Mutation by mutation: an antibody Fv against a PTS EIIB type-3 domain protein

The target is a PTS EIIB type-3 domain-containing protein from Bacillota.

Target sequence: MKEVLLLCNAGMSSSMIAKKITELLQKKGEDINVTSTTAMANESLFDEKHYDLLLISPQVRMLFNDIKKIADQNNSNIAQVTFDAYAPTPIALEKLSKIILENI

Starting antibody, VH and VL, each numbered sequentially from its own first residue: VH: QVQLQESGPGLVKPSQTLSLSCTVSGGSITADFTTWSWIRQYPGKGLEWIGYIDYDGDTIYNPSLKSRITISQHTSENQFSLKLNSVTVADTAVYYCAREQLDVALSDVDVIWGQGTMVTVSS VL: QSVLTQPPSASGSPGQSVTISCTGTSSDVGGYYVVSWYQHHPGKAPKLIISENSKRQSGVPDRFSGSKSGNTASLTVSGLQAEDEAEYYCSSWIDNATLVFGGGTKLTVL

This is the structural model for those sequences.
């Protein structure tokens, strides 16, 4: 199972998005789990486990370069999520699935 | 063909609760990766999103209306509903229900709306 | 309640092009936010015609196009036809999974 971490500014929609995108990826036959946490630009992102991909939510896009440095140090990929892919709606989840599959 | 039909009272008095139903035909209210929305259109003005309920029963409401809204699924009737508490004349509008659905196999999204139902709030 | 600004009306003759603007801010139209467009003929249900700023939906003629620059999205209808007479609304998903709409534009074909 590959692990993806969605970095956000915290809120109910980010945990809902992580749950629903995990369901969609598994429906597509992909063994990928997505979880979310509050964005921070430090090594503690990897304290609990390795992540194969970090997703930067649109609300915390200003942290991308700082978090990219940490991702590179931990052999993790990173991708920016656009607003059209960052909602729990069917059209946004389909776009988010493509971003994940293209970068993992 | 999936079709949506709004139903409910055309006239509601101020301070009462507005209750609307949306009946789904040609498809299931529990279809995977589907959201069921309520939207309204003010007389002579634009559209306002009210909120949605999805196939998992999760709801998201417009923050400006959140304290007055309940959206619910009624699986046995193949319907979803809107309750809007404590209505005023400002709630007079045409109310629409809508569906957004992802077909996972085709990677295709379909959006359909009902024809709308007029609700007047007047004493 | 409308946070997105559209002109209340627009008009053109058959065969001409008309552009409808949708102006917001960096918190709803600009940057990474994306705009959709709906067409609403009187007595019918609203129809999504453009998503993702510029992606035409299935069955929408290629004479409909969308674009965005800065904090303004635009819907252009080229080769104007009588059936294009309708109300047009822009929309955007903003923070906290909230959908906002423009005030609508009545397009008249002369």
């Amino acid at each position: 199972m590959k692990e993806v971490l969605l970095l956000c500014n915290a809120g109910m929609s980010s945990s809902m998005i992580a749950k629903k995108i995990t369901e969609l990826l598994q429906k597509k036959g992909e063994d990928i789990n997505v979880t979310s946490t509050t964005a921070m630009a430090n090594e503690s992102l990897f304290d609990e486990k390795h992540y194969d991909l970090l997703l930067i939510s649109p609300q915390v896009r200003m942290l991308f370069n700082d978090i990219k440095k940490i991702a590179d140090q931990n052999n993790s990929n990173i991708a920016q999520v656009t607003f059209d892919a960052y909602a729990p709606t069917p059209i946004a989840l389909e776009k988010l699935s493509k971003i994940i599959l293209e970068n993992i | 063909q999936v079709q949506l039909q709004e139903s409910g009272p055309g006239l509601v008095k101020p301070s009462q609760t507005l209750s609307l139903s949306c009946t789904v035909s040609g498809g299931s209210i529990t279809a995977d990766f589907t959201t069921w929305s309520w939207i309204r259109q003010y007389p002579g003005k634009g559209l306002e999103w009210i909120g949605y309920i999805d196939y998992d029963g999760d709801t998201i409401y417009n923050p400006s209306l959140k304290s007055r809204i309940t959206i619910s699924q009624h699986t046995s009737e193949n319907q979803f509903s809107l309750k809007l508490n404590s209505v005023t004349v400002a709630d007079t509008a045409v109310y629409y229900c809508a569906r957004e659905q992802l077909d996972v196999a085709l990677s295709d999204v379909d959006v359909i709306w009902g024809q709308g139902t007029m609700v007047t709030v007047s004493s | 309640q409308s946070v997105l600004t559209q002109p209340p009306s627009a008009s053109g003759s058959p065969g001409q092009s008309v552009t409808i603007s949708c102006t917001g801010t960096s918190s709803d139209v600009g940057g990474y936010y994306v705009v959709s467009w709906y067409q609403h003929h009187p007595g019918k249900a609203p129809k999504l015609i453009i998503s993702e700023n510029s992606k035409r939906q299935s069955g929408v003629p290629d004479r409909f196009s969308g674009s965005k620059s800065g904090n303004t999205a635009s819907l252009t209808v080229s080769g104007l036809q009588a059936e294009d007479e309708a109300e047009y609304y822009c929309s955007s998903w903003i923070d906290n999974a909230t959908l906002v709409f423009g005030g609508g534009t009545k397009l008249t074909v002369l």

Every structure and every outcome below was computed by a structure prediction model, and none has been checked at the bench.

Trial 1. After D58L in CDR-H2 of VH, the binder was predicted to show parity in affinity with the parent sequence, here the starting antibody. Asp58 had packed on the target's Met16 and formed salt bridges with its Lys19 and Lys20. Leu58 kept the Met16 contact and added Pro88, but gave up both lysines, and the nearby VH Ile60 lost its own hold on Met16. The new nonpolar contact may roughly have offset the lost charge pairing. The parent sequence stayed as it was.

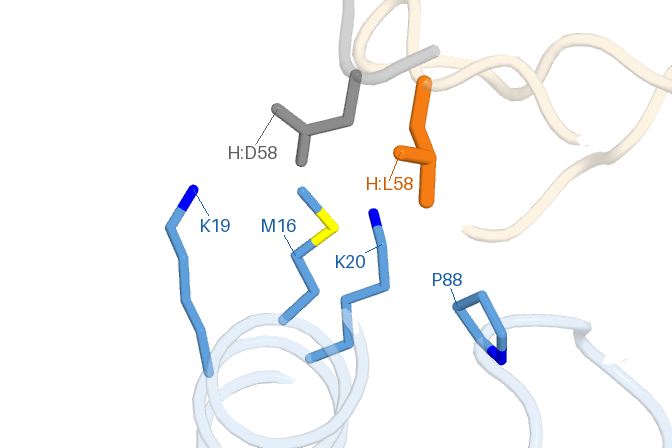
VH D58L, with the old side chain in gray, the new one in orange and the target's Met16, Lys19, Lys20 and Pro88 in blue. The close-ups each come from a single predicted structure, whose polar contacts are dashed; some don't hold up in repeat predictions, and the text doesn't count them.

Trial 2. With V109I in place in CDR-H3 of VH, predicted binding to the target was about the same as for the parent sequence. Val109 had rested against the target's Ile91. Ile109 stayed there and also reached the neighboring Pro90. Both side chains are nonpolar and differ little in size, which probably explains why so little changed. The mutation was not carried forward.

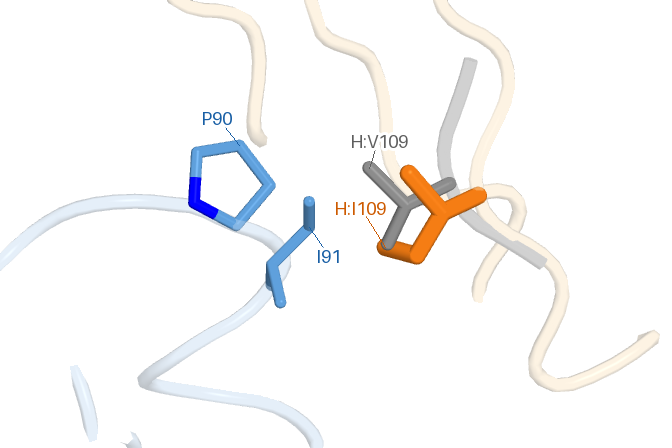
VH V109I beside the target's Pro90 and Ile91.

Trial 3. The predicted outcome of D32N in CDR-H1 and L102W in CDR-H3, both in VH, was a large loss of binding to the target. In the parent sequence, Asp32 made a salt bridge with the target's Lys27, while Leu102 sat against Leu24, Pro90 and Glu94. With both mutations the model could no longer place the antibody reliably, so there were no new contacts to read. Asparagine has no charge to pair with Lys27, which may have contributed, but the trial cannot separate that from the effect of the much bulkier tryptophan. The parent sequence was kept.

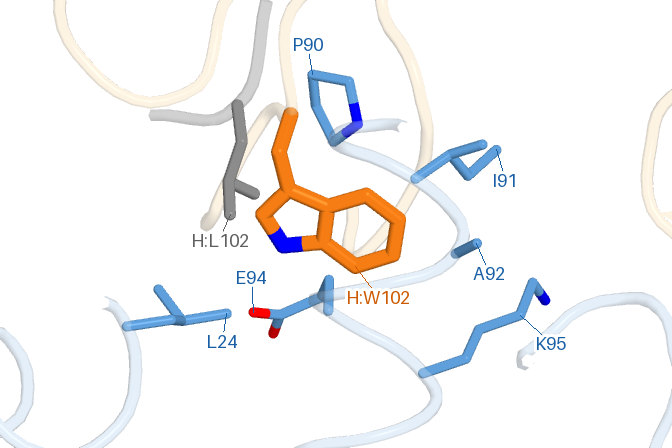
VH L102W laid onto the earlier design's pose, near the target's Leu24, Pro90, Ile91, Ala92, Glu94 and Lys95.

Trial 4. Once Y52T in CDR-H2 and E100I in CDR-H3 of VH were considered together, binding was expected to decrease greatly relative to the parent sequence. Tyr52 had packed on the target's Thr89. Glu100 had lain against Pro90 and Ile91, and its side chain had hydrogen-bonded to the backbone of Ile91. The variant's position on the target was too uncertain to show what replaced these contacts. Isoleucine's side chain cannot form that hydrogen bond, a plausible part of the loss, though the smaller Thr52 could also have mattered. Neither mutation was kept.

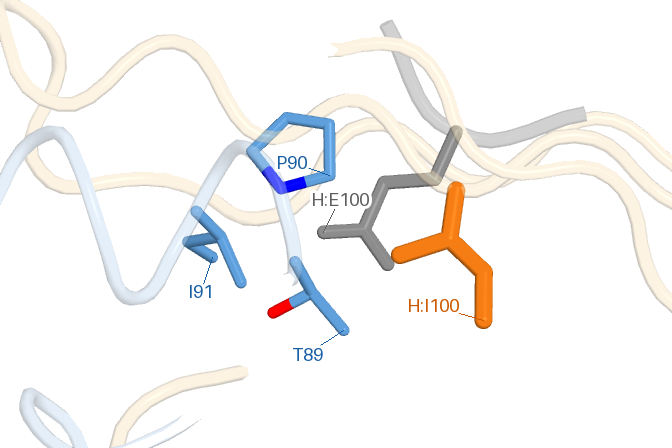
VH E100I laid onto the earlier design's pose, near the target's Thr89, Pro90 and Ile91.

Trial 5. After D56E and I60N, both in CDR-H2 of VH, the binder was predicted to show parity in affinity with the parent sequence. Asp56 had bridged the target's Lys19 and Lys20 while lying uncomfortably near the like-charged Glu23, and Glu56 did exactly the same. Ile60 had touched Met16, whereas Asn60 made no lasting contact with the target. Elsewhere, VL Glu52 was no longer close to the like-charged Asp84. The unchanged charge at position 56 probably helped to hold binding level. The parent sequence did not change.

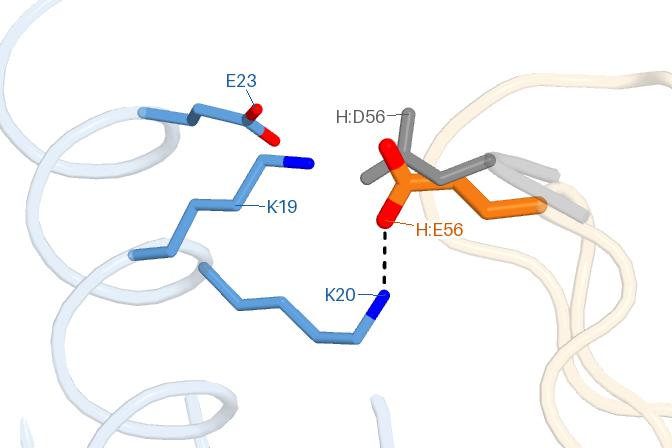
VH D56E near the target's Lys19, Lys20 and Glu23.

Trial 6. With Y52I in CDR-H2 and V109I in CDR-H3 of VH in place, predicted binding was about the same as for the parent sequence. Tyr52 had packed on the target's Thr89, which Ile52 only grazed. Ile109 again covered Pro90 as well as Ile91. Around them, VH Ile60 picked up Pro88 and VH Glu100 gained a hydrogen bond to Thr89, while VL Lys55 came near the target's Lys98, a like charge. These small gains and losses may have balanced out. Neither mutation was carried forward.

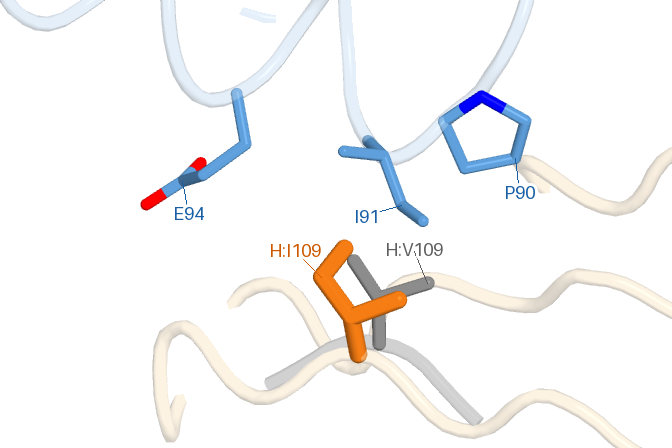
VH V109I near the target's Pro90, Ile91 and Glu94.

Trial 7. The predicted outcome of Y52E in CDR-H2 of VH was no real change in binding to the target. Tyr52's contact with the target's Thr89 gave way to one between Glu52 and Pro88. VH Ile60 and VL Trp93 also came to rest on Pro88. Replacing an aromatic side chain with a charged one is a drastic swap, so the level result suggests that this position depends little on the tyrosine. The parent sequence remained in place.

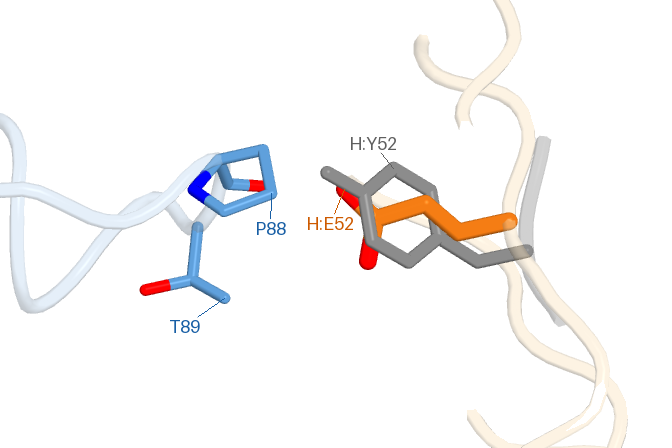
VH Y52E near the target's Pro88 and Thr89.

Trial 8. Once F33L in CDR-H1 of VH and E52M in CDR-L2 of VL were considered together, binding was expected to decrease greatly relative to the parent sequence. Phe33 had packed on the target's Glu23, Leu24 and Lys27. VL Glu52 had packed on Lys95 and formed a salt bridge with it, despite sitting near the like-charged Asp84. The model gave no dependable placement for the variant. Leucine offers less surface than phenylalanine and methionine cannot pair with a lysine, so either mutation could be responsible. Both were dropped.

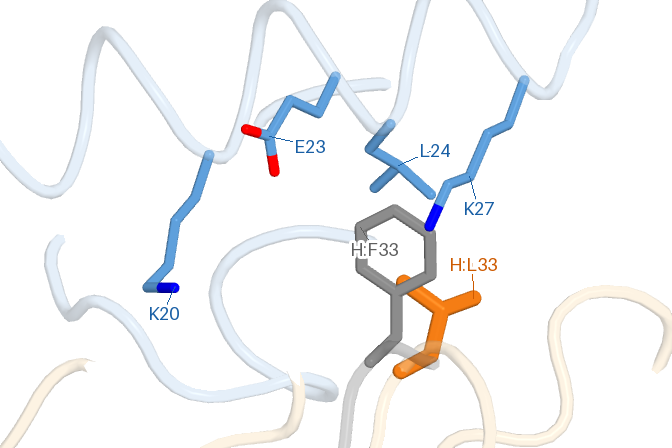
VH F33L near the target's Lys20, Glu23, Leu24 and Lys27.

Trial 9. After S107Y in CDR-H3 of VH, the binder was predicted to show a loss in affinity relative to the parent sequence. The small Ser107 had hydrogen-bonded to the target's Glu94. Tyr107 lost that bond and lay against Lys28 instead, while VH Val109 gained a contact with Pro90. The added contacts apparently did not make up for the loss, perhaps because the bulky tyrosine no longer satisfied the polar Glu94. The parent sequence was unchanged.

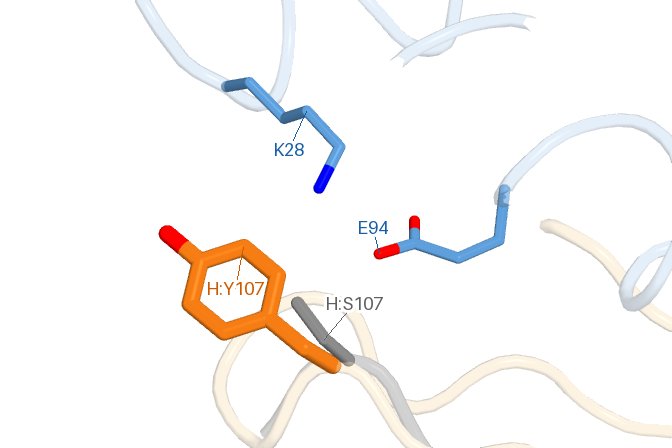
VH S107Y near the target's Lys28 and Glu94.

Trial 10. With S107K in CDR-H3 of VH and D95M in CDR-L3 of VL in place, predicted binding was far weaker than for the parent sequence. Ser107 had hydrogen-bonded to the target's Glu94, and VL Asp95 had made only slight contact with Gln59 and Phe83. The model could not settle on a position for the variant. A lysine might have been expected to suit the negatively charged Glu94, so simple charge matching does not explain the result, and the two mutations cannot be told apart. Neither was kept.

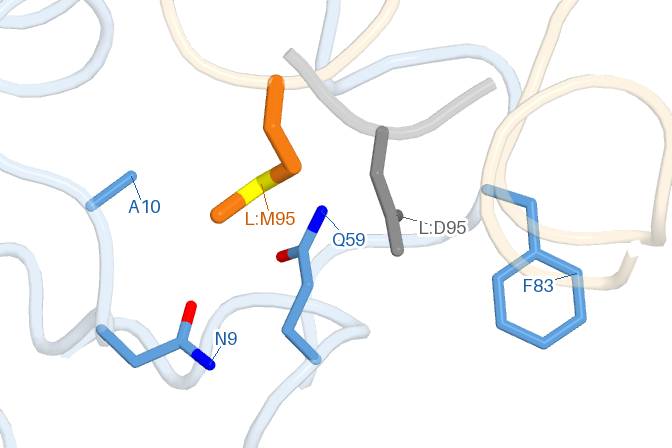
VL D95M near the target's Asn9, Ala10, Gln59 and Phe83.

Trial 11. The predicted outcome of L102P in CDR-H3 of VH was a large loss of binding to the target. Leu102 had packed on the target's Leu24, Pro90 and Glu94. With proline there, the model lost any trustworthy placement of the antibody. This was a single mutation, so the loss can be assigned to it. Proline is rigid and restricts the backbone, which may have disturbed the loop. The parent sequence stood.

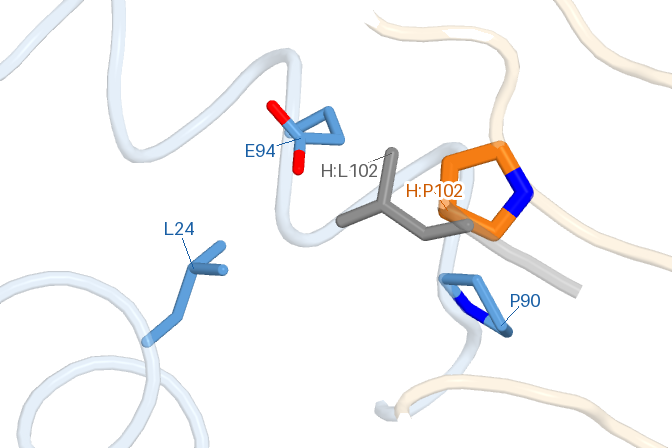
VH L102P near the target's Leu24, Pro90 and Glu94.

Trial 12. Once T35I in CDR-H1 and L102A in CDR-H3 of VH were considered together, binding was expected to decrease greatly relative to the parent sequence. Thr35 had touched the target's Pro90, close to where Leu102 met Leu24, Pro90 and Glu94. Again the variant had no reliable placement, so the new contacts are unknown. Alanine is much smaller than leucine and would probably leave part of that nonpolar contact empty, but T35I was not tested separately here. Both mutations were set aside.

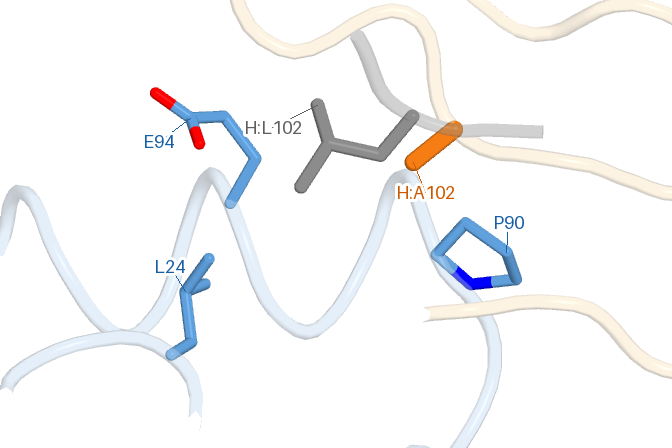
VH L102A near the target's Leu24, Pro90 and Glu94.

Trial 13. After T35I in CDR-H1 of VH and Y32H in CDR-L1 of VL, the binder was predicted to show a gain in affinity over the parent sequence. Thr35 had touched only the target's Pro90, while Ile35 covered Thr89 as well. VL Tyr32 had packed on Arg61 and Phe83, and His32 kept Phe83 but exchanged Arg61 for Thr82. The larger nonpolar side chain at VH position 35 may have helped, though the trial does not show which mutation mattered. Both were carried forward into a new parent sequence.

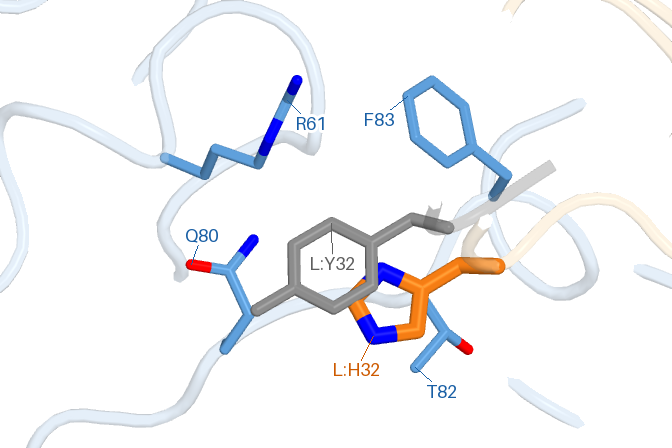
VL Y32H near the target's Arg61, Gln80, Thr82 and Phe83.

Trial 14. With D32E in CDR-H1 and D58E in CDR-H2 of VH in place, predicted binding was about the same as for the new parent sequence. Glu32 preserved the salt bridge that Asp32 had made with the target's Lys27. Asp58 had packed on Met16 and paired with Lys20; Glu58 kept only Met16. Nearby, VH Asp56 gained a salt bridge with Lys19. Keeping the negative charge at position 32 probably helped binding to hold steady. Neither mutation was carried forward.

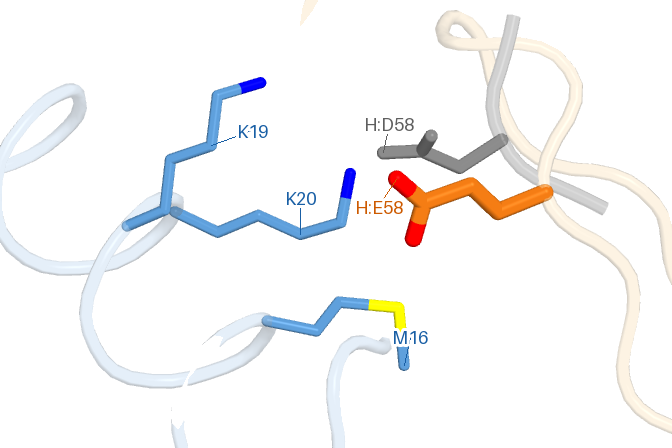
VH D58E near the target's Met16, Lys19 and Lys20.

Trial 15. The predicted outcome of D28E and H32D, both in CDR-L1 of VL, was a gain in binding to the target. Position 28 made no lasting contact with the target before or after. At position 32, histidine had packed on the target's Thr82 and Phe83; aspartate kept both and added a salt bridge with Arg61. VH Ile60 also gained Pro88. The new pairing of opposite charges is the likeliest reason for the improvement, although D28E was not tested alone. Both mutations joined the parent sequence.

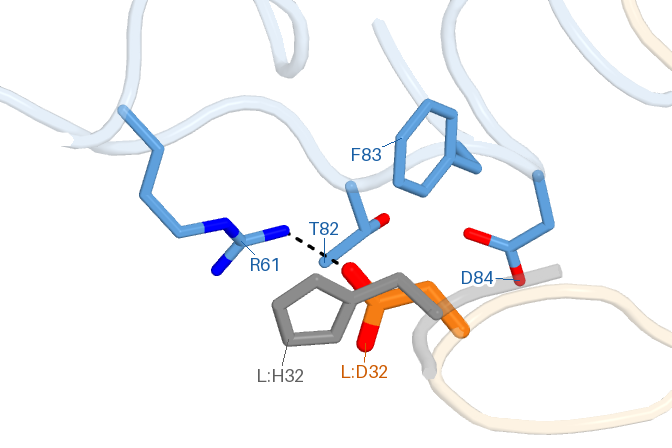
VL H32D near the target's Arg61, Thr82, Phe83 and Asp84.

Trial 16. Once F33L in CDR-H1 and I60F in CDR-H2 of VH were considered together, binding was expected to decrease relative to the parent sequence. Phe33 had packed on the target's Glu23, Leu24 and Lys27, but Leu33 made only passing contact with Pro90. Phe60 did reach further than Ile60, adding Met16 and Lys20 to Pro88. Even so, VH Tyr55 lost its hydrogen bond to Glu23, and VH Glu100 lost both its packing on Pro90 and its bond to the backbone of Ile91. The smaller, non-aromatic Leu33 may have cost more than Phe60 returned, but the pair was not separated. Neither was kept.

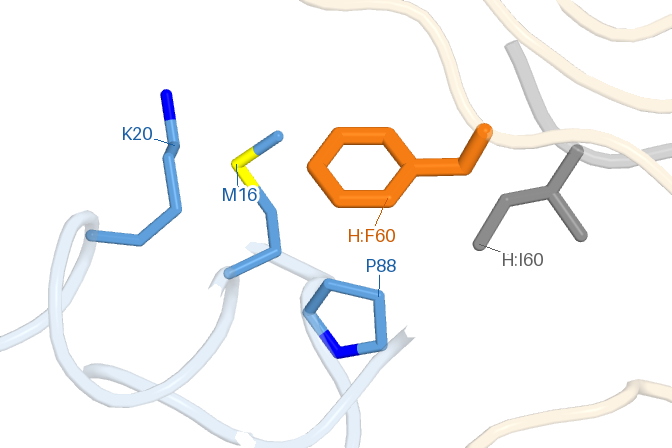
VH I60F near the target's Met16, Lys20 and Pro88.

Trial 17. After V111Y in CDR-H3 of VH, the binder was predicted to show a gain in affinity over the parent sequence. Val111 had made no lasting contact with the target, and Tyr111 only brushed Ile91. Nearby, VH Glu100 gained packing on Ile91 while VL Glu52 lost it. These modest shifts do not really explain the gain. The mutation was carried forward.

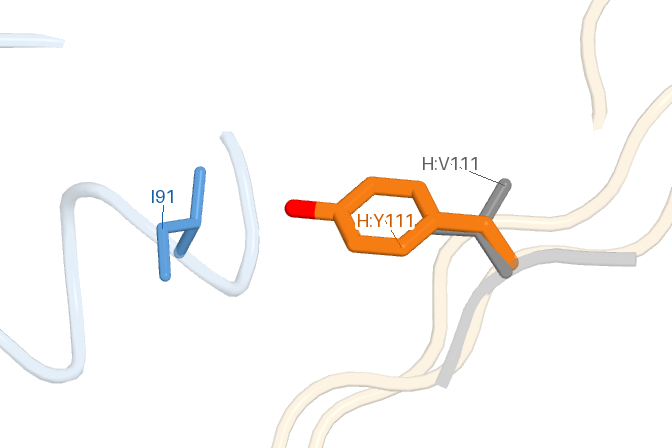
VH V111Y near the target's Ile91.

Trial 18. With N96K in place in CDR-L3 of VL, predicted binding was weaker than for the parent sequence. Asn96 had hydrogen-bonded to the target's Ser13 and Gln59 and packed on Tyr86. Lys96 kept none of this and barely met Met12, and VH Asp56 lost its salt bridge with Lys19. The longer, charged lysine seems a poor substitute for the compact, polar asparagine. The parent sequence was left unchanged.

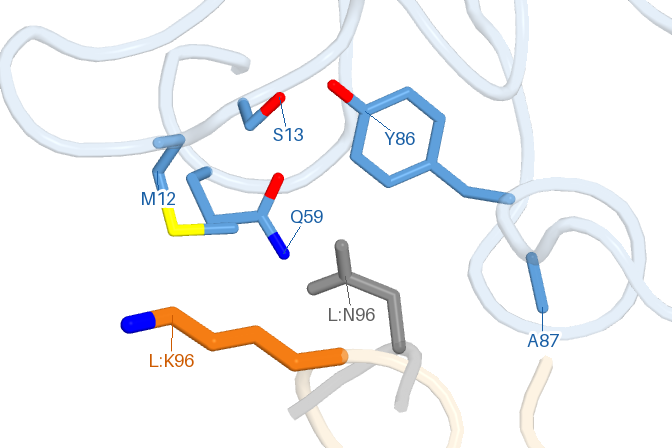
VL N96K near the target's Met12, Ser13, Gln59, Tyr86 and Ala87.

The overall best was therefore the parent sequence reached with V111Y. It differs from the starting antibody by T35I and V111Y in VH and by D28E and Y32D in VL, the last arrived at by way of histidine. Its binding was predicted to be far stronger than the starting antibody's.

Final VH and VL: VH: QVQLQESGPGLVKPSQTLSLSCTVSGGSITADFTIWSWIRQYPGKGLEWIGYIDYDGDTIYNPSLKSRITISQHTSENQFSLKLNSVTVADTAVYYCAREQLDVALSDVDYIWGQGTMVTVSS VL: QSVLTQPPSASGSPGQSVTISCTGTSSEVGGDYVVSWYQHHPGKAPKLIISENSKRQSGVPDRFSGSKSGNTASLTVSGLQAEDEAEYYCSSWIDNATLVFGGGTKLTVL

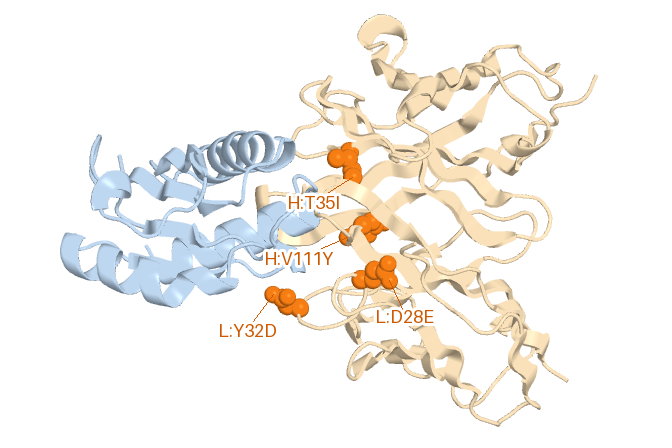
The whole final complex, with the target in pale blue, the binder in pale orange and the side chains that differ from the start as orange spheres.

What this target wants from a binder

The predictions favor a nonpolar center ringed by negative charge. At the center, VH position 102 appears to need leucine, which meets the target's Leu24, Pro90 and Glu94. Proline alone brought a large predicted loss, and tryptophan and alanine failed in combinations. VH position 33 probably needs phenylalanine, since leucine was in a losing pair both times. Isoleucine suits VH position 35, beside Thr89 and Pro90, although its benefit was never isolated.

Around that center, the target's lysines and Arg61 favor acidic side chains. VH position 32 should probably stay negative to pair with Lys27, and VH position 56 can be aspartate or glutamate. Aspartate at VL position 32 can reach Arg61. VH position 58 is more forgiving, as leucine held level alone and glutamate did so beside D32E.

Small polar side chains suit two places: serine at VH position 107, facing Glu94, and asparagine at VL position 96, near Ser13 and Gln59. Tyrosine at the first and lysine at the second were each predicted to weaken binding. Glutamate at VH position 100 and at VL position 52 is best left alone, though the evidence comes only from paired mutations.

VH positions 52 and 109 look like places for variation: glutamate at 52 and isoleucine at 109 changed little. Tyrosine at VH position 111 is worth keeping, even though its contacts do not show why. Above all, the predictions advise against disturbing Leu102, or giving up a polar or charged contact for mere bulk.